Changes to a minibinder against an ImmA/IrrE family metallo-endopeptidase

Target, an ImmA/IrrE family metallo-endopeptidase from unclassified Commensalibacter: MARQLLETLPDQTKKLITPFLGMRPVPLGKIAKEFGVKVFTSPLEQGISGQIAKEGNDFVIRINKYESRQRQRFTLAHELAHFFLHKDIIENEGSIKDNTLYRSGNSDAVEAQANRLAAEIIMPDEKIKDDLNYLRQNMDEETFDMIASKWEVSNQALRIKLLTVGG

Starting binder: MLFNFFYKLKKLTPKERAEFFKEFKEKHPEKFEKMEKIIKILYDNMHNLSDEEKEKYFKELDKLAEEFLKIFIKYL

Structure prediction before any mutation:
Amino acid sequence: MARQLLETLPDQTKKLITPFLGMRPVPLGKIAKEFGVKVFTSPLEQGISGQIAKEGNDFVIRINKYESRQRQRFTLAHELAHFFLHKDIIENEGSIKDNTLYRSGNSDAVEAQANRLAAEIIMPDEKIKDDLNYLRQNMDEETFDMIASKWEVSNQALRIKLLTVGG
Amino acid sequence: MLFNFFYKLKKLTPKERAEFFKEFKEKHPEKFEKMEKIIKILYDNMHNLSDEEKEKYFKELDKLAEEFLKIFIKYL
């Protein structure tokens, strides 16, 4: 099993993130604030969940206001993951979005890395492990909804996490 | 529909789950490989796949493992 991407971040970055990972739900807005990243909900085009861009001296995340809270939270985690892993791309290209510069094999890997780190931040393995084990022993819709609500993630995100974290 | 695969896994201890996956891989290596590929697709693309696409993959995972899991549980 590949090591967590969170473990590959610089030590000082990990120190600043770690206190927030123990909170439930994980306070993604406070993490963004800790790193000076501005976050807005905005009316974005249909099919665009969010984006991160360099605007002047600021890194700015814009989240589609028309999506569910759980989807908005994962989008915020996803854009923060780009900030942590792909800051140089954002600074050099102005933003990370679907364009021809990011359609190479590197573009697919960049998105996969962001998705993996987002999942590690919003549902930290060591913090959700006991809840996942409880769900595996009490698998019904009520328990599933309870745990998804506790972590403020979608049902599908929780299902994918169940597939990837050992019990 | 809830994830039937995980529902049946809850009847197993951690040791039995590890043995299930070991035997699944040994006896049905092509299905096990396909299962791993689907899990990777889901995890790598959580943000980018539509809800409908994700449900299709969840149903395919159920189909891949269900018969062998039933046999494994029966002969515990």
């Amino acid at each position: 099993m590949a090591r967590q991407l969170l473990e590959t971040l610089p030590d000082q970055t990990k120190k600043l993130i770690t206190p927030f990972l123990g909170m439930r739900p994980v306070p993604l807005g406070k993490i963004a604030k800790e790193f000076g990243v501005k976050v807005f909900t905005s009316p974005l085009e249909q099919g665009i969940s969010g984006q991160i861009a360099k605007e002047g001296n600021d890194f700015v995340i814009r989240i589609n206001k028309y999506e569910s809270r759980q989807r908005q939270r994962f989008t915020l985690a996803h854009e923060l993951a780009h900030f942590f892993l792909h800051k140089d791309i954002i600074e050099n290209e102005g933003s990370i979005k679907d364009n021809t510069l990011y359609r190479s094999g590197n573009s697919d890997a960049v998105e996969a890395q962001a998705n993996r780190l987002a999942a590690e931040i919003i549902m930290p393995d060591e913090k959700i492990k006991d809840d996942l084990n409880y769900l595996r022993q009490n698998m019904d819709e009520e328990t599933f909804d309870m745990i998804a609500s506790k972590w403020e993630v979608s049902n599908q995100a929780l299902r994918i996490k169940l597939l990837t974290v050992g019990g | 529909m809830l994830f039937n695969f995980f529902y049946k896994l809850k009847k197993l201890t951690p040791k039995e789950r590890a043995e299930f996956f070991k035997e699944f891989k040994e006896k049905h290596p092509e299905k096990f490989e396909k299962m791993e590929k689907i899990i990777k697709i889901l995890y790598d693309n959580m943000h980018n796949l539509s809800d409908e696409e994700k449900e299709k993959y969840f149903k395919e995972l159920d189909k891949l493992a269900e018969e062998f899991l039933k046999i494994f549980i029966k002969y515990l």

All structures and binding effects described here were computed, not measured.

1. The starting binder served as the first template, the design being changed. The candidate changed tyrosine 43 to glutamine, asparagine 48 to glutamine and phenylalanine 58 to arginine. Tyr43 had rested against target Arg116, Ala119, Ile160 and Thr164, Asn48 had hydrogen-bonded to target Asn115, and Phe58 had covered target Gln156, Arg159 and Ile160. The predicted outcome for target engagement was a large loss. No reliable binding arrangement emerged. Removing two rings and placing a positive charge near target Arg159 may both have contributed.

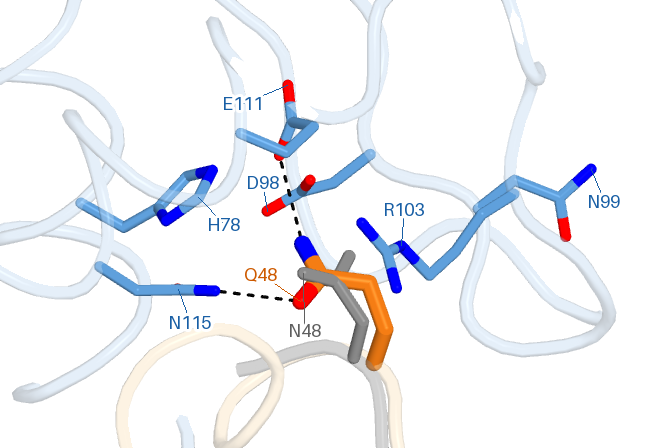
Binder asparagine 48 (gray) to glutamine (orange), with target residues including Asn99, Glu111 and Asn115 in blue. These views use one predicted model apiece and draw its polar contacts as dashes; the text goes by what most predictions agree on, which may be fewer bonds.

2. This candidate changed leucine 2 to aspartate and phenylalanine 58 to tyrosine. Leu2, in a loop, had only grazed target Glu141, while Phe58, in helix 4, had lain against target Gln156, Arg159 and Ile160. The pair was likely a major setback for binding. The binder could not be placed with confidence, perhaps because the added hydroxyl was costly to bury beside target Ile160.

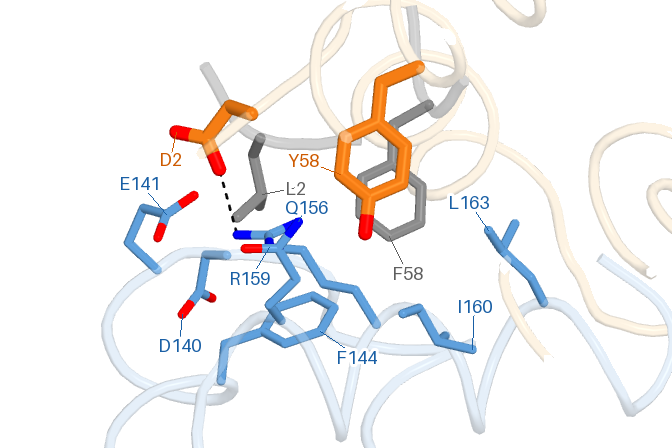
Binder phenylalanine 58 to tyrosine and leucine 2 to aspartate, with target Glu141, Gln156, Arg159 and Ile160.

3. The changes were phenylalanine 3 to lysine and aspartate 44 to serine. Phe3, in helix 1, had made no lasting contact. Asp44, in helix 3, had touched target Ala112 and formed a backbone hydrogen bond with target Asn115. The variant showed much poorer predicted binding. Lys3 reached target Met139, and Ser44 kept the bond but lost Ala112. Either that loss or a charge beside nonpolar methionine could have been responsible.

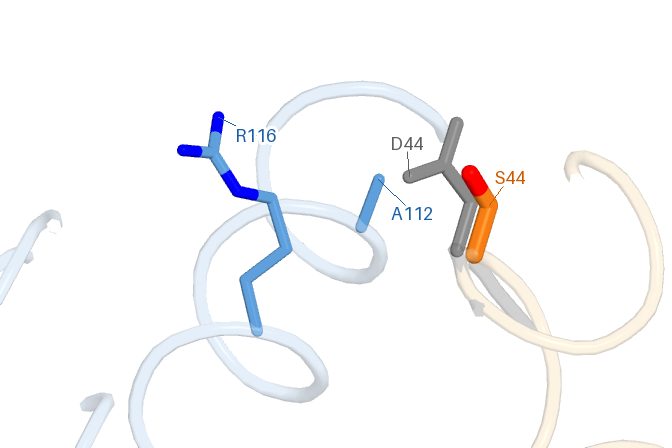
Binder aspartate 44 to serine, with target Ala112 and Arg116.

4. The single change was leucine 61 to tyrosine, at a helix 4 position that had leaned on target Leu163. It increased the binder's predicted affinity. Tyr61 met the same leucine, so no new partner explained the gain, although a broad ring may have covered that nonpolar side chain better. This candidate became the template.

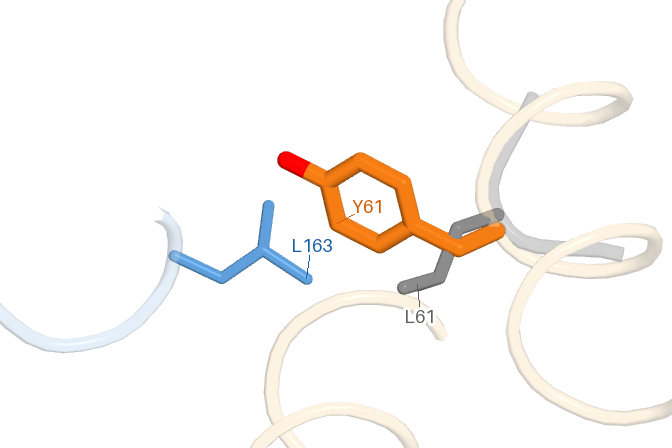
Binder leucine 61 to tyrosine, with target Leu163.

5. This candidate changed histidine 47 to aspartate in helix 3. His47 had contacted target Phe74, Thr75 and His78, hydrogen-bonded to Asp98, and made backbone hydrogen bonds with Arg71 and Asn115. The binding outlook was likely neutral. Asp47 kept the backbone bonds, lost target Asp98, and gained hydrogen bonds to target Ser49 and Thr75. It and binder Asp51 formed salt bridges with target Arg71, but repulsion from nearby target Glu79 may have offset the gains. The template stood.

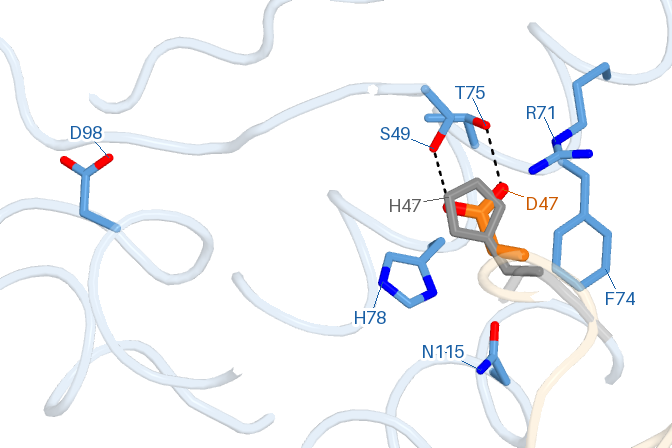
Binder histidine 47 to aspartate, with target Ser49, Arg71, Thr75, Asp98 and Asn115.

6. The changes were phenylalanine 3 to methionine, asparagine 48 to valine and glutamate 55 to aspartate. In this template, Phe3 had touched target Phe144 and Arg159, Asn48 had hydrogen-bonded to target Glu111 and Asn115, and Glu55 to target Gln156. The computed outcome for engagement was a heavy loss. Asp55 kept its bond, while Met3 moved to target Met139 and Asp140, which binder Tyr7 left. Val48, having no polar side chain, lost both hydrogen bonds, plausibly part of the cost.

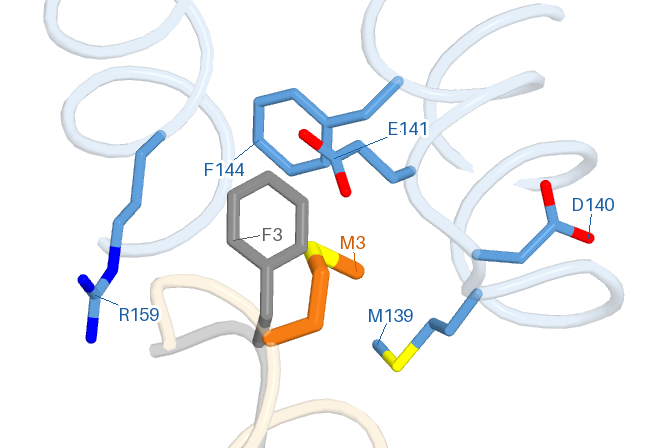
Binder phenylalanine 3 to methionine, with target Met139, Asp140, Phe144 and Arg159.

7. This candidate changed aspartate 44 to histidine and methionine 46 to tryptophan, both in helix 3. Asp44 had engaged target Ala112 and Asn115, and Met46 had nestled among target Phe74, Ala157 and Ile160. The combination was likely a severe setback for binding. Both positions kept their partners and Trp46 added target Gln156, but binder Asp51 lost Gln156 and binder Tyr43 lost target Ala119. The bulky indole may have displaced its neighbours, though its effect was not separated from that of His44.

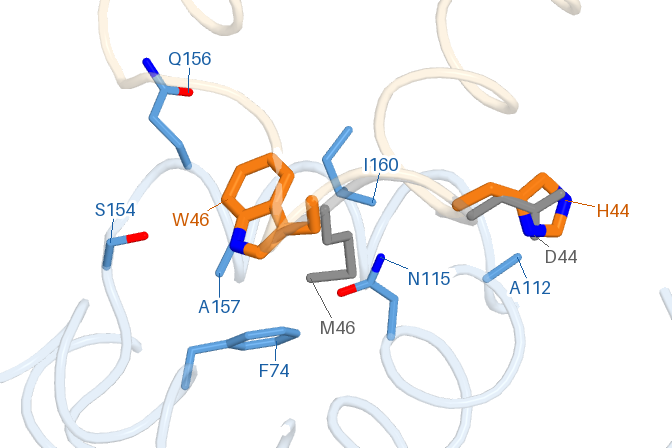
Binder methionine 46 to tryptophan and aspartate 44 to histidine, with target Phe74, Ala112, Gln156 and Ile160.

8. The changes were leucine 2 to aspartate, aspartate 44 to asparagine and histidine 47 to glycine. Leu2 had brushed target Arg159, and Asp44 had met target Ala112 and Asn115. His47 had touched target Phe74, Thr75, His78 and Asp98, besides making its backbone bonds. The variant showed better predicted binding and became the template. Asp2 had no stable partner, Asn44 kept the old contacts, and Gly47 retained only the backbone bonds to target Arg71 and Asn115, suggesting that the ring was dispensable. Helix 1 exchanged several contacts, with binder Lys10 gaining a salt bridge to target Asp140. No single change could be credited.

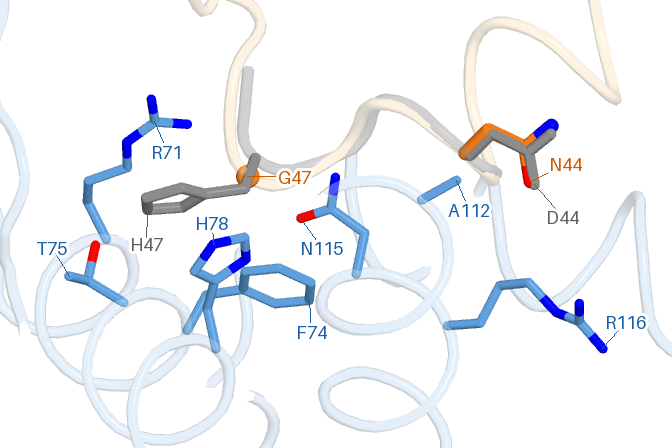
Binder histidine 47 to glycine and aspartate 44 to asparagine, with target Arg71, Phe74, Ala112 and Asn115.

9. This candidate changed lysine 8 to leucine and methionine 46 to glutamine. Lys8, in helix 1, had lacked a regular partner, while Met46 had contacted target Phe74, Ala157 and Ile160. Together the changes increased modelled affinity. Leu8 stayed off the interface, and Gln46 kept Phe74 and Ile160. Binder Asn48 settled against target Glu111, and binder Asp51 traded its packing against target Gln156 for a salt bridge to target Arg71. Glutamine may have offered methionine's reach with a tip better suited to polar surroundings, but Leu8 could also have mattered. Both entered the template.

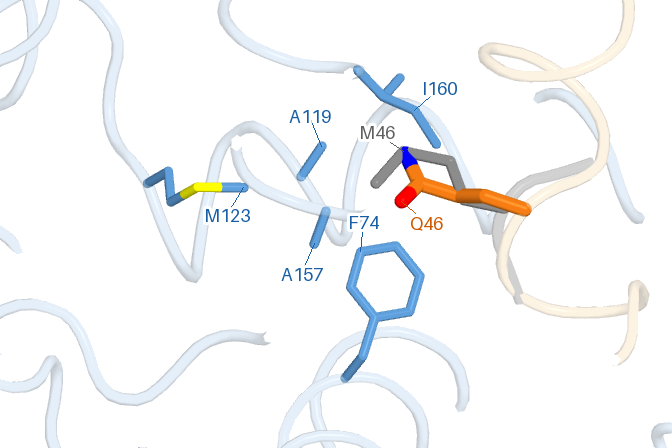
Binder methionine 46 to glutamine, with target Phe74, Ala157 and Ile160.

10. The change was lysine 11 to arginine, at a helix 1 position with no persistent target contact. The predicted binding outlook was strongly negative. Arg11 found no partner either. Binder Asp51 lost its salt bridge to target Arg71, and binder Lys10 picked up target Met139. These indirect shifts did not readily explain so large an effect.

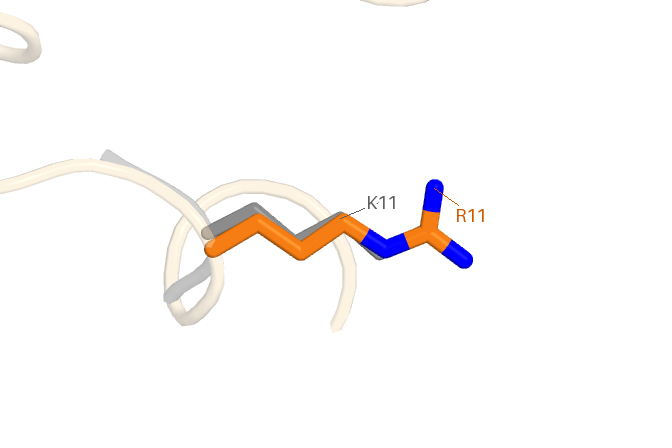
Binder lysine 11 to arginine, with no target residue near enough to be drawn.

11. This candidate changed isoleucine 39 to lysine in helix 3, where Ile39 had rested on target Leu163. The predicted outcome for engagement was essentially no change. Lys39 kept that contact, presumably through the hydrocarbon part of its side chain, and binder Lys10 added target Met139. The change was not carried forward.

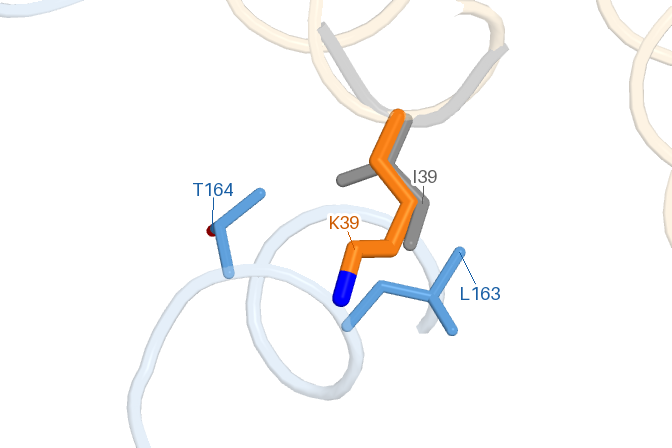
Binder isoleucine 39 to lysine, with target Leu163 and Thr164.

12. The changes were tyrosine 43 to phenylalanine, asparagine 44 to threonine and phenylalanine 58 to threonine. Tyr43 had touched target Arg116 and Thr164, Asn44 target Ala112 and Asn115, and Phe58 target Gln156, Arg159 and Ile160. The set was likely a large setback for binding. No dependable complex was modelled. Threonine was perhaps too small to replace the ring at position 58, and its branched side chain tends to suit helices poorly.

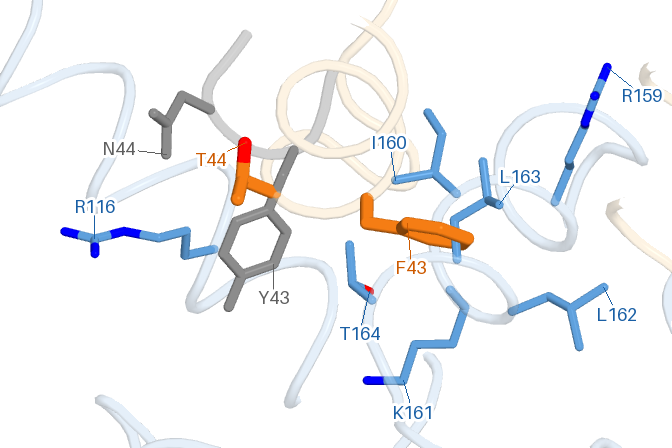
Binder tyrosine 43 to phenylalanine and asparagine 44 to threonine, laid onto the template's pose, with target Arg116, Ile160 and Thr164.

13. This candidate changed phenylalanine 6 to methionine in helix 1. Phe6 had sat against target Met139, Phe144 and Arg159. The variant showed poorer computed binding. Met6 reached all the same residues, so the difference may have lain in fit, with a rigid ring matching this patch better than a flexible chain.

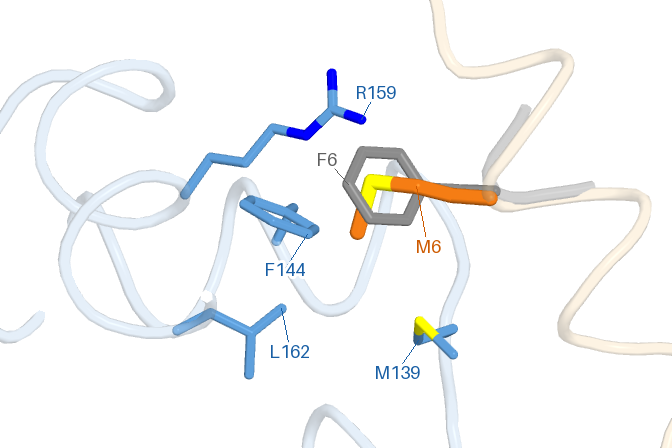
Binder phenylalanine 6 to methionine, with target Met139, Phe144, Arg159 and Leu162.

14. The changes were tyrosine 7 to lysine and phenylalanine 58 to glutamine. Tyr7, in helix 1, had lain against target Asp140, and Phe58 against target Gln156, Arg159 and Ile160. The pair sharply decreased expected affinity. The binder's position became uncertain. As with the earlier replacements of Phe58, poorer nonpolar packing was a plausible cause, although Lys7 could have shared the blame.

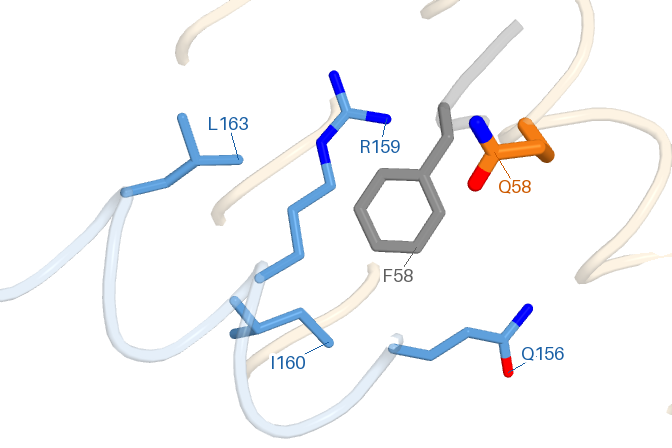
Binder phenylalanine 58 to glutamine, laid onto the template's pose, with target Gln156, Arg159, Ile160 and Leu163.

15. This candidate changed leucine 49 to glutamate, aspartate 51 to tryptophan and glutamate 55 to lysine. Loop residue Leu49 had made a backbone hydrogen bond with target Arg71. In helix 4, Asp51 had formed a salt bridge with that arginine and a backbone bond with target Gln156, which Glu55 had only skimmed. The predicted binding outlook was very unfavorable. No trustworthy interface remained to inspect, but replacing a small acid with a bulky ring may have disrupted the fit around target Arg71.

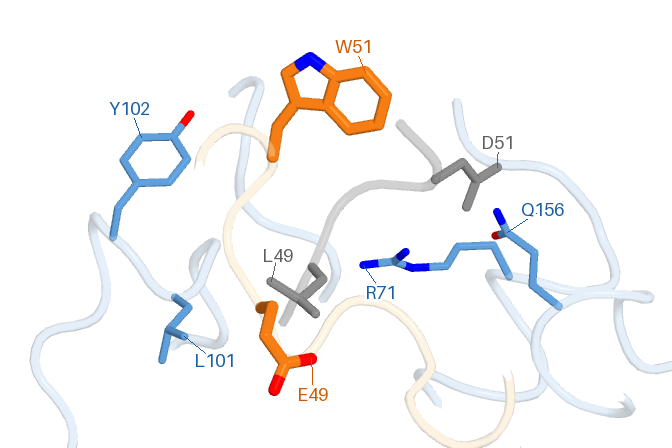
Binder aspartate 51 to tryptophan and leucine 49 to glutamate, laid onto the template's pose, with target Arg71, Leu101, Tyr102 and Gln156.

16. The changes were phenylalanine 3 to methionine, arginine 17 to tryptophan and leucine 42 to tryptophan. Phe3 had contacted target Glu141 and Phe144, Arg17 in helix 2 had hydrogen-bonded to the backbone of target Arg136, and Leu42 in helix 3 had touched target Ile160. The predicted outcome for engagement was a large loss. The binder found no convincing placement. Crowding at position 42, or loss of the Phe3 ring or the Arg17 bond, could each have played a part.

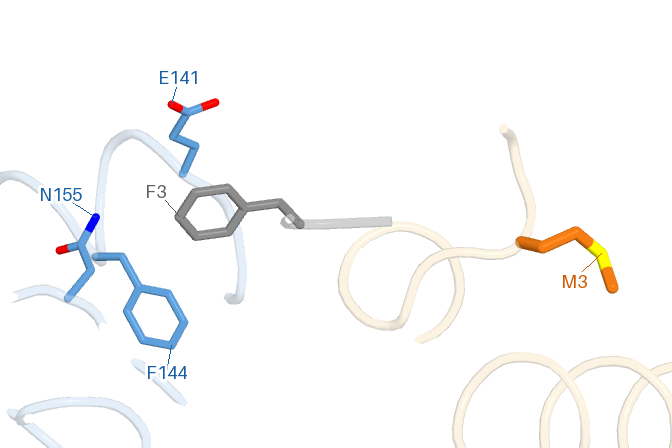
Binder phenylalanine 3 to methionine, laid onto the template's pose, with target Glu141, Phe144 and Asn155.

The best design overall was candidate 9: MDFNFFYLLKKLTPKERAEFFKEFKEKHPEKFEKMEKIIKILYNNQGNLSDEEKEKYFKEYDKLAEEFLKIFIKYL

It carried leucine 2 to aspartate, lysine 8 to leucine, aspartate 44 to asparagine, methionine 46 to glutamine, histidine 47 to glycine and leucine 61 to tyrosine. Its predicted binding was far better than that of the starting binder, and its interface was modelled with confidence.

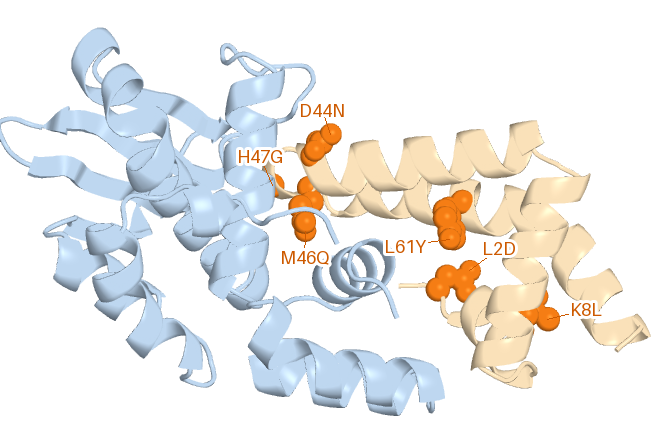
The final complex, with the target in pale blue, the binder in pale orange and side chains that differ from the start as orange spheres.

The predictions favored a binder that covered the target helix bearing Gln156, Arg159, Ile160 and Leu163 with aromatic and nonpolar side chains: Phe58, Tyr61 and Leu42, with Tyr43 alongside. At binder position 6, phenylalanine suited target Met139 and Phe144 better than methionine did, whereas position 39 accepted isoleucine or lysine.

They also favored a polar network around target Arg71, Glu111 and Asn115. The binder supplied backbone hydrogen bonds at positions 44, 47 and 49, an amide at Asn48 and an acid at Asp51. Position 47 needed no side chain, and position 46 accommodated a slender one such as glutamine.

The predictions argued against replacing binder Phe58, since every candidate that did so lacked a reliable complex. They also cautioned against valine at 48 and tryptophan at 42, 46 or 51, although all of these came with other changes. Similar chemistry was no guarantee of safety, as lysine 11 to arginine alone brought a large predicted loss without any steady contact with the target.